A binder at this site had to cover exposed leucines while accommodating the charged side chains around them and the polar backbone of an adjoining loop. The surface belonged to a bacterial AlpA family phage regulatory protein, and the binder was an antibody Fv. All structures and outcomes below were predicted rather than measured, and real binding may differ.

Target sequence: MRILSKRQVKELVLYSPQHIARLEKAGQFPKRVQLGPSRVGWVEDEALDWLQKRLEARDEPVRHS

Starting Fv: VH: EVQLVQSGAEVKKPGESLKISCKGSGYTSTRILIGWVRQMPGKGLEWMGIINIDEGISRYSPSFQGQVTISADKSITTAYLQWSSLKASDTAMYYCARPPPPKKPRQDHWGQGTLVTVSS VL: DIVMTQTPLSSPVTLGQPASISCRSSQSLVNSSGRKYLYWLQQRPGQPPRLLIYEASKLVSGVPDRFSGSGAGTDFTLKISRVEAEDVGVYYCMQDYLLRTTFGGGTKVEIK

Predicted starting complex, target first:
Amino acid sequence: MRILSKRQVKELVLYSPQHIARLEKAGQFPKRVQLGPSRVGWVEDEALDWLQKRLEARDEPVRHS
Amino acid sequence: EVQLVQSGAEVKKPGESLKISCKGSGYTSTRILIGWVRQMPGKGLEWMGIINIDEGISRYSPSFQGQVTISADKSITTAYLQWSSLKASDTAMYYCARPPPPKKPRQDHWGQGTLVTVSS
Amino acid sequence: DIVMTQTPLSSPVTLGQPASISCRSSQSLVNSSGRKYLYWLQQRPGQPPRLLIYEASKLVSGVPDRFSGSGAGTDFTLKISRVEAEDVGVYYCMQDYLLRTTFGGGTKVEIK
């Protein structure tokens, strides 16, 4: 099981840190994994699955062609 | 169906600036990722970087960091590739592409390419 | 960056005969859940690239079944069972682990 650092997650999803923080607060981002007293990470497959769902959720009507 | 339409060919001199564009058309997601790819004459493909159009956040391949600027205008679903000072070595075909989703791509989308020629 | 090394650089083949293209990565492209970050692209003369194969072996819809991909870890192969005139072009392996995409150097397939 690969664990991504905070830096790696931010680079993967290409969202602002503020946007990621809002998603975490709303329970709409993969949960952190505590690795030690001051170390956190994210499971790689969970981050990729989350990204996959975001990329697939593109069936909303487009306002232009 | 999403299409990526790039701006037309450019002929420039060293030291000039340039901004080329890649516009998404058709039914498109507001969460569009666009990558830029360079292909120098007779050479292979080189990944330059990627942008999230909706967030305006870009990331560069190490060899292109500081060499180009990738930006976007989400109101017109357009990504840009920009040089402040062109070099002869920037002569190449430039493609934009939507990278496949991580797990289950159905089809990738590539622009038609923009030929940039830089000569004195 | 993950370095992708393709061989051969050129593959002249007789029409109707097979072609085989090798790609080697500097790091494993298979994660602990079995996901493979390896793709094959085709670039016909004068055209942009297009995706043929994803996850090393899965054909994109509409790609003829004479194309097949195999491999795991760092060693991957694209095969064309019977080369047709429309298969002329340059083939690239590509990886996109963490969206840090890199390409192989390309293999030119042509009819001799």

Binder residues are marked HC (heavy chain) or LC (light chain) and numbered sequentially along each chain, not by an antibody scheme. In the starting model, HC CDR2 lay against target L14, Y15 and S16, while HC CDR3 and LC CDR1 met the helical stretch from target E44 to L55. Each round made one substitution in the working design, the best variant up to that point.

Round 1 changed T to W at HC position 28, and the variant was predicted to come out level with the starting design. This CDR1 threonine had only grazed target V62, and tryptophan merely brushed target E60, P61 and V62. HC P101 lost its packing against target L55. The large ring apparently found little to bury itself against, and it was not kept.

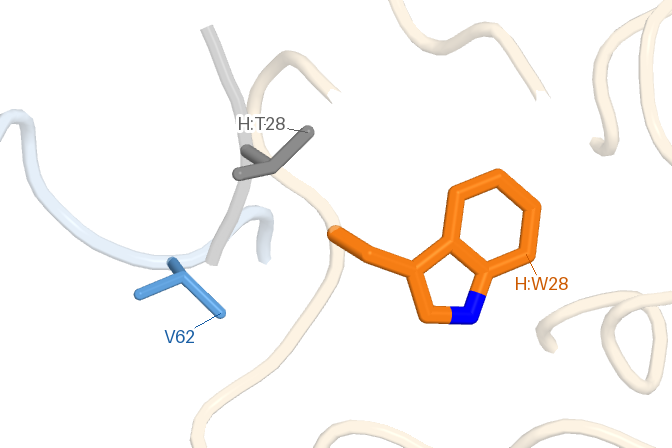
T to W at HC position 28 near target V62, with the old side chain gray, the new one orange and the target blue. The close-ups each come from a single predicted structure, whose polar contacts are dashed; the discussion ignores those that don't recur across predictions.

In round 2, G to E at HC position 26 left predicted binding unchanged. Neither residue made a lasting contact with the target, so the added charge seemed to have no partner there. Glycine was retained.

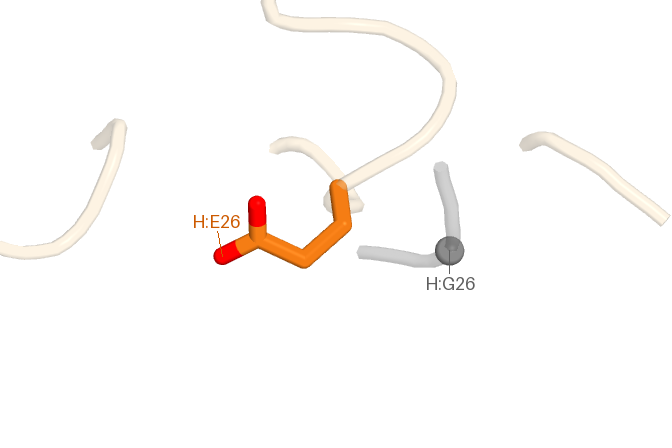
G to E at HC position 26, with no target residue near enough to draw.

For L to G at HC position 33, in round 3, the computed verdict was an equivalent binder. Leucine had rested against target L55, whereas glycine held no contact. That hydrophobic contact thus appeared dispensable, although leucine stayed in the working design.

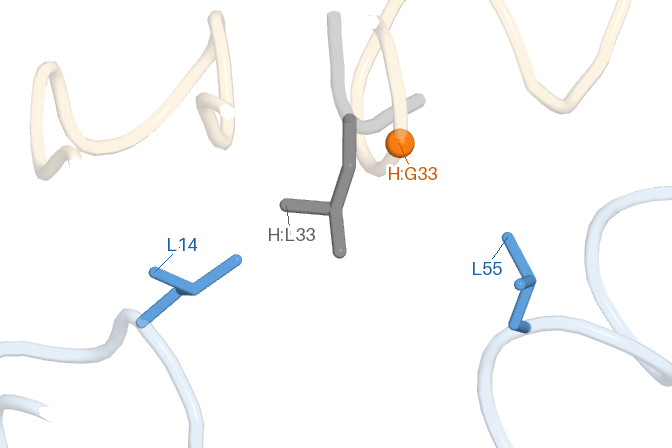
L to G at HC position 33, with target L14 and L55.

Round 4 changed N to Y at HC position 52, which was predicted to fall behind the working design. This CDR2 asparagine had packed against target L14 and hydrogen-bonded to its backbone. With tyrosine, the complex could not be placed reliably. A plausible reason was that the ring carried its hydroxyl too far out to replace the short amide.

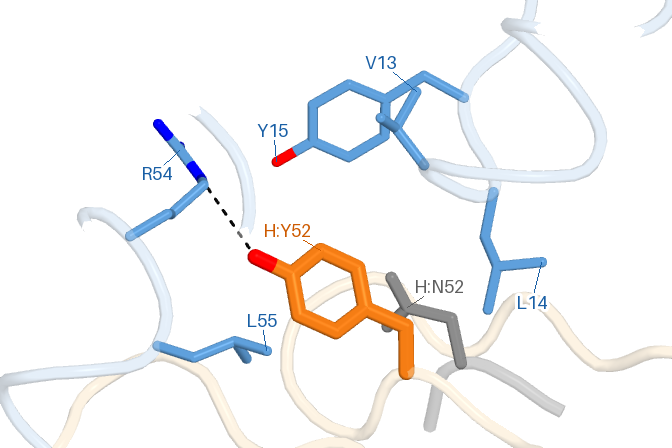
N to Y at HC position 52, with target V13, L14, Y15, R54 and L55.

The round 5 variant, N to I at HC position 52, showed reduced binding in the prediction. No dependable binding geometry emerged. Isoleucine is much smaller than tyrosine, but its side chain cannot hydrogen-bond to the backbone of target L14, suggesting that bulk was not the only difficulty.

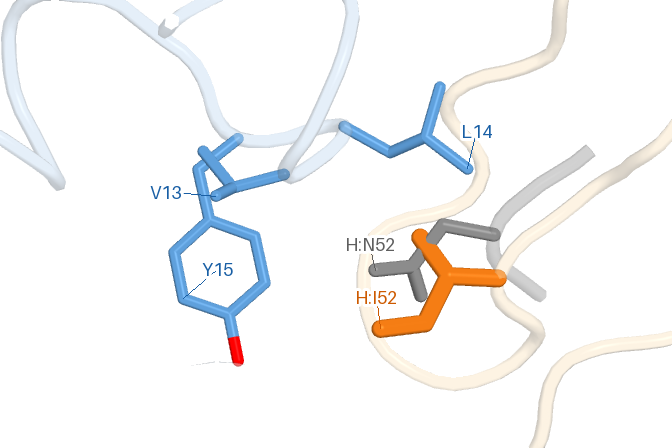
N to I at HC position 52, with target V13, L14 and Y15.

Round 6, G to L at HC position 26, yielded a binder modelled as equivalent. Leucine, like glycine, stayed out of steady contact with the target, and HC P101 lost its contact with target L55. The position appeared indifferent to both charge and hydrophobic bulk, and the starting design remained in place.

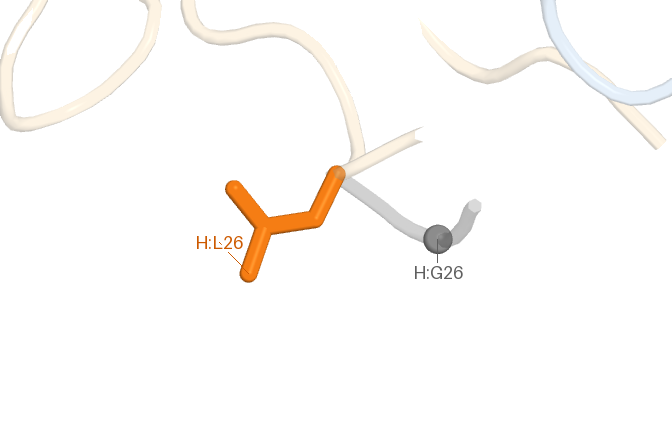
G to L at HC position 26, with no target residue close enough to show.

In round 7, N to L at HC position 52 gave a variant expected to trail the working design. Its placement on the target was uncertain. Leucine resembles asparagine in shape but lacks the amide, which strengthened the inference that the hydrogen bond to the target L14 backbone mattered.

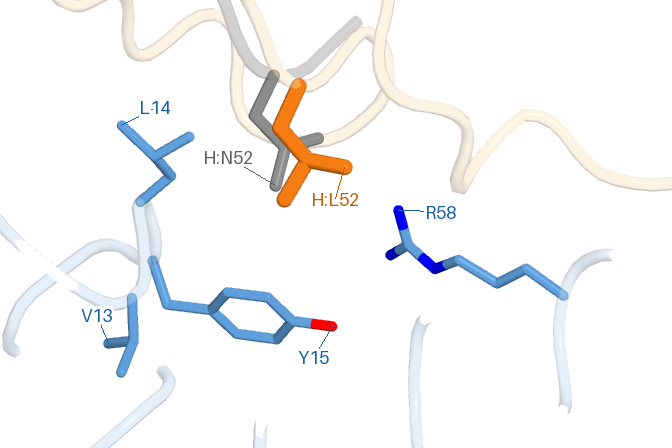
N to L at HC position 52, with target V13, L14, Y15 and R58.

Round 8 changed Y to L at HC position 27, and computed binding was about the same. Neither side chain engaged the target consistently, and the packing of HC P101 on target L55 again disappeared without evident cost. An aromatic ring seemed unnecessary here, but tyrosine was kept.

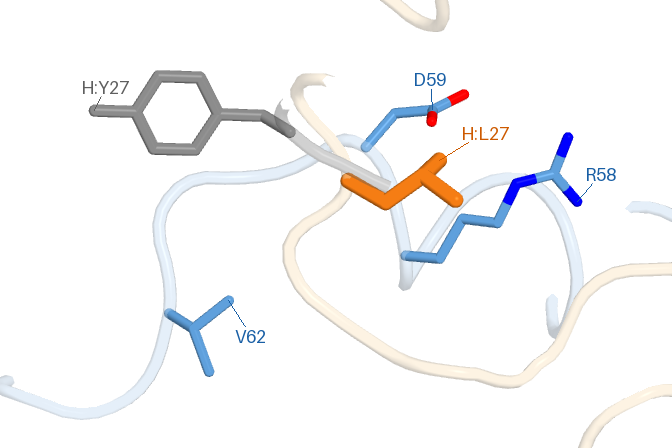
Y to L at HC position 27, with target R58, D59 and V62.

For N to F at HC position 52, in round 9, the predicted verdict was an impaired binder. The model gave no trustworthy arrangement of the complex. Aromatic and aliphatic replacements had now fared alike, consistent with a need for a compact polar group beside the backbone of target L14. Asparagine was retained.

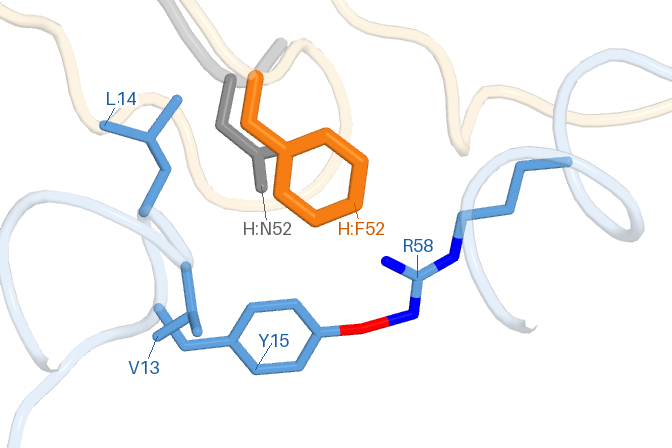
N to F at HC position 52, with target V13, L14, Y15 and R58.

Round 10 changed S to F at HC position 29, and the variant was predicted to come out ahead of the working design. Serine had lain against target R58, whereas phenylalanine had no persistent target contact. The gains lay elsewhere: HC T30 hydrogen-bonded to the backbone of target R58, HC I32 packed against target Y15, and LC S32 hydrogen-bonded to target D45. Antibodies often bury a hydrophobic residue at this point in CDR1, so the ring may have supported the loop from within and repositioned its neighbours. The substitution was carried forward.

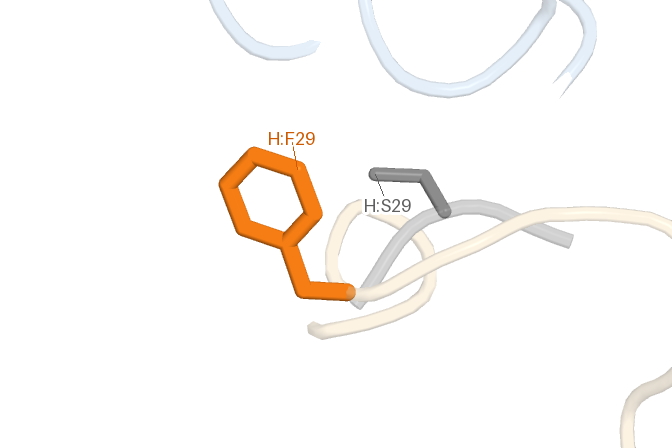
S to F at HC position 29, with no target residue within drawing range.

In round 11, E to R at HC position 55 sharply reduced predicted binding. Glutamate had packed against target Y15 and H19, with hydrogen bonds to target H19 and to the side chain and backbone of target S16. The arginine variant could not be positioned with confidence. Replacing a hydrogen-bond acceptor with a longer, positively charged donor probably dismantled this network, and the change was dropped.

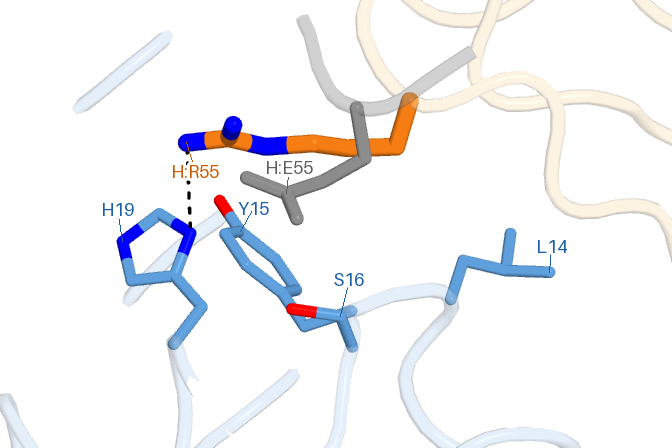
E to R at HC position 55, with target L14, Y15, S16 and H19.

Round 12, P to S at HC position 102, produced a binder modelled as impaired. Serine preserved the packing of this CDR3 proline against target Q52 and added a hydrogen bond to it through its own backbone. However, HC T30 lost its bond to the target R58 backbone, HC I32 left target Y15, and LC L98 left target E44. The rigidity of proline may have been worth more to the wider interface than a local hydrogen bond. Proline stayed.

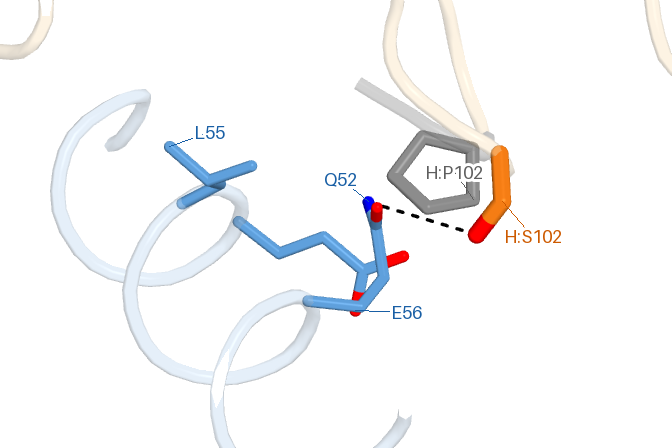
P to S at HC position 102, with target Q52, L55 and E56.

Round 13 changed L to Y at LC position 99, a variant expected to stand level with the working design. Leucine had contacted target L12 and L51, while tyrosine reached only the latter. New packing joined LC Y97 to target R2 and LC L98 to target L4. In exchange, hydrogen bonds from LC S32 to target D45 and LC R35 to target Q52 were lost, as was the contact of LC L98 with target E44. These changes seemed to cancel, and leucine was kept.

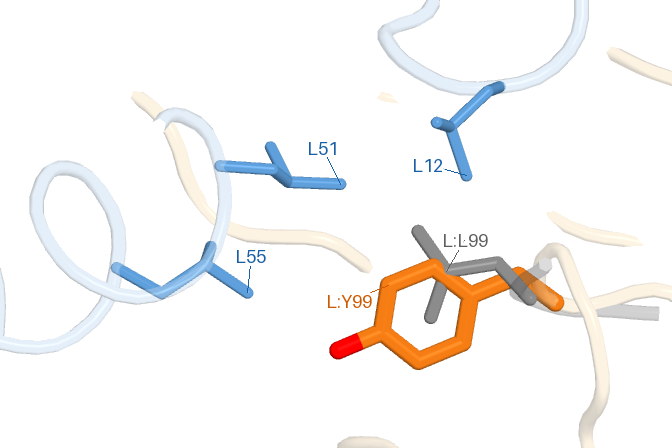
L to Y at LC position 99, with target L12, L51 and L55.

The round 14 variant, I to W at HC position 57, showed greatly reduced binding in the model. Isoleucine had fitted along target L14, Y15 and S16, but tryptophan gave no reliable bound structure. The indole was probably too large for the close approach of CDR2 to this loop, and it was not adopted.

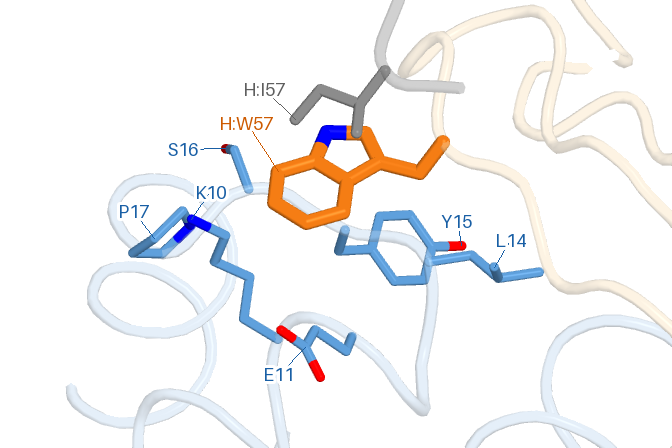
I to W at HC position 57, with target K10, E11 and L14 through P17.

For T to S at HC position 30, in round 15, the computed verdict was an improved binder. Threonine had packed against target A57 and R58 and formed backbone hydrogen bonds with the latter, whereas serine kept no steady contact. HC P102 gained packing against target L55 and LC Y97 against target L48, while HC I32 left target Y15 and LC N31 lost its bond to target D45. These contacts did not readily explain the gain. The variant became the working design.

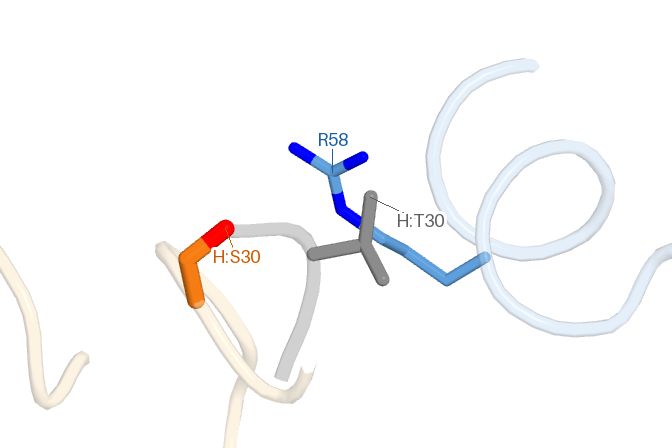
T to S at HC position 30, with target R58.

Round 16 changed R to I at HC position 31, which was predicted to move ahead of the working design. Arginine had sat near the like-charged target R54 in the starting model and by this stage had no stable contact. Isoleucine packed against target Y15, L51, R54 and L55, and the Fv shifted on the target. HC N52 gained a hydrogen bond to the target V13 backbone, and HC P101 replaced HC P102 against target L55. LC Y97 traded its packing on target E44 and L48 for a hydrogen bond to target R2. An uncharged, branched side chain presumably suited the largely hydrophobic patch between loop and helix better than a cation did. The substitution was carried forward.

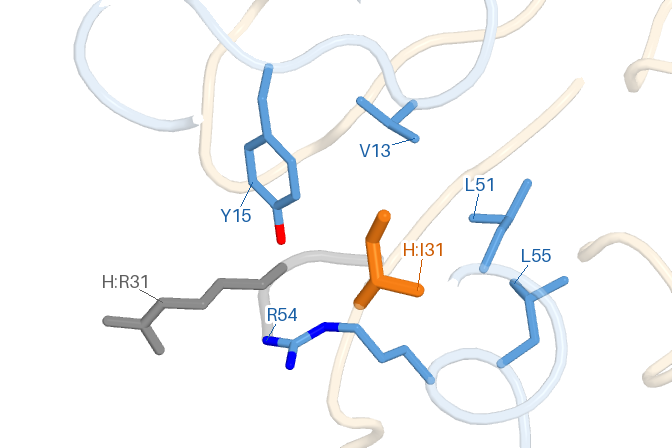
R to I at HC position 31, with target V13, Y15, L51, R54 and L55.

In round 17, Y to N at HC position 27 weakened predicted binding. Tyrosine had made no steady target contact, and asparagine only skimmed target R58, E60 and V62. HC D54 gained a hydrogen bond to target Y15 and HC R98 a salt bridge with target D59, but HC I31 lost its packing against target Y15, L51 and R54. Since leucine had been tolerated here in the starting design, a hydrophobic residue may have been needed to hold CDR1 in shape. Tyrosine was retained.

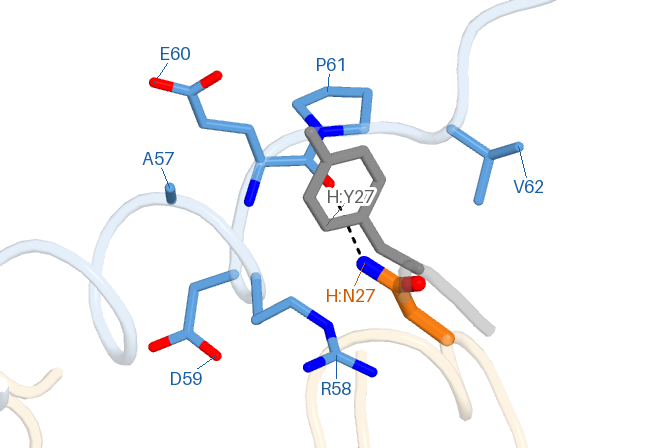
Y to N at HC position 27, with target A57 through V62.

Round 18, I to V at HC position 57, gave a binder computed to be impaired. Valine still touched target L14 but no longer reached target Y15 or S16. HC I31 also lost contact with target L51, and HC N52 its bond to the target V13 backbone. Together with the tryptophan result, this suggested a narrow size preference that isoleucine met, and valine was not kept.

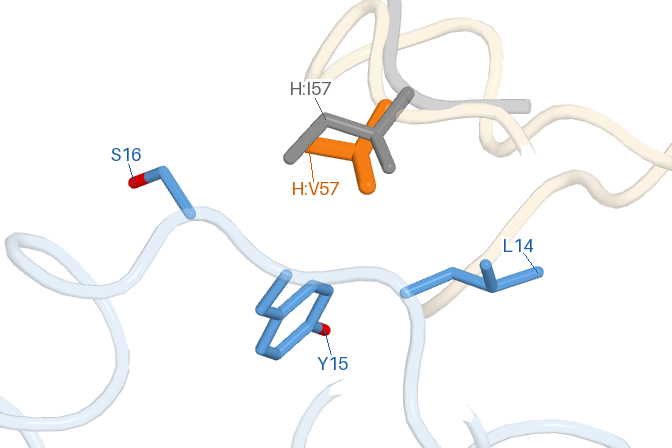
I to V at HC position 57, with target L14, Y15 and S16.

The best design overall was that of round 16, combining S to F at HC position 29, T to S at HC position 30 and R to I at HC position 31. It was predicted to be a far better binder than the start, with moderate confidence in the modelled interface.

Final Fv: VH: EVQLVQSGAEVKKPGESLKISCKGSGYTFSIILIGWVRQMPGKGLEWMGIINIDEGISRYSPSFQGQVTISADKSITTAYLQWSSLKASDTAMYYCARPPPPKKPRQDHWGQGTLVTVSS VL: DIVMTQTPLSSPVTLGQPASISCRSSQSLVNSSGRKYLYWLQQRPGQPPRLLIYEASKLVSGVPDRFSGSGAGTDFTLKISRVEAEDVGVYYCMQDYLLRTTFGGGTKVEIK

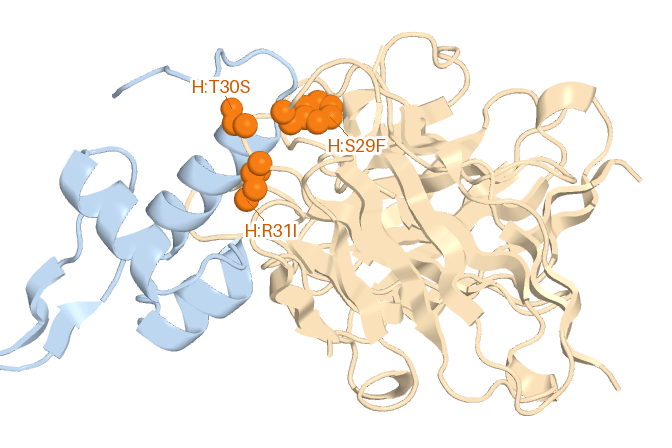
The whole final complex, with the target pale blue, the binder pale orange and the side chains that differ from the start as orange spheres.

Taken together, the predictions favored a binder that matched the target loop closely and covered the neighbouring hydrophobic patch. At the loop, this meant a small amide at HC 52 for the backbone of target V13 and L14, a carboxylate at HC 55 for target S16 and H19, and isoleucine at HC 57. At the patch, it meant a branched hydrophobic residue at HC 31 against target Y15, L51 and L55. Phenylalanine at HC 29, serine at HC 30 and a hydrophobic residue at HC 27 appeared to help indirectly, and proline was preferred to serine at HC 102. LC L98 and L99 covered further target leucines, while LC N31 and S32 bonded to target D45 and LC R100 paired with target E11, although of these only LC 99 was varied. The predictions argued against hydrophobic or aromatic residues at HC 52, arginine at HC 31 or 55, a much larger or a smaller side chain at HC 57, and new polar contacts gained at the expense of the packing around HC 31.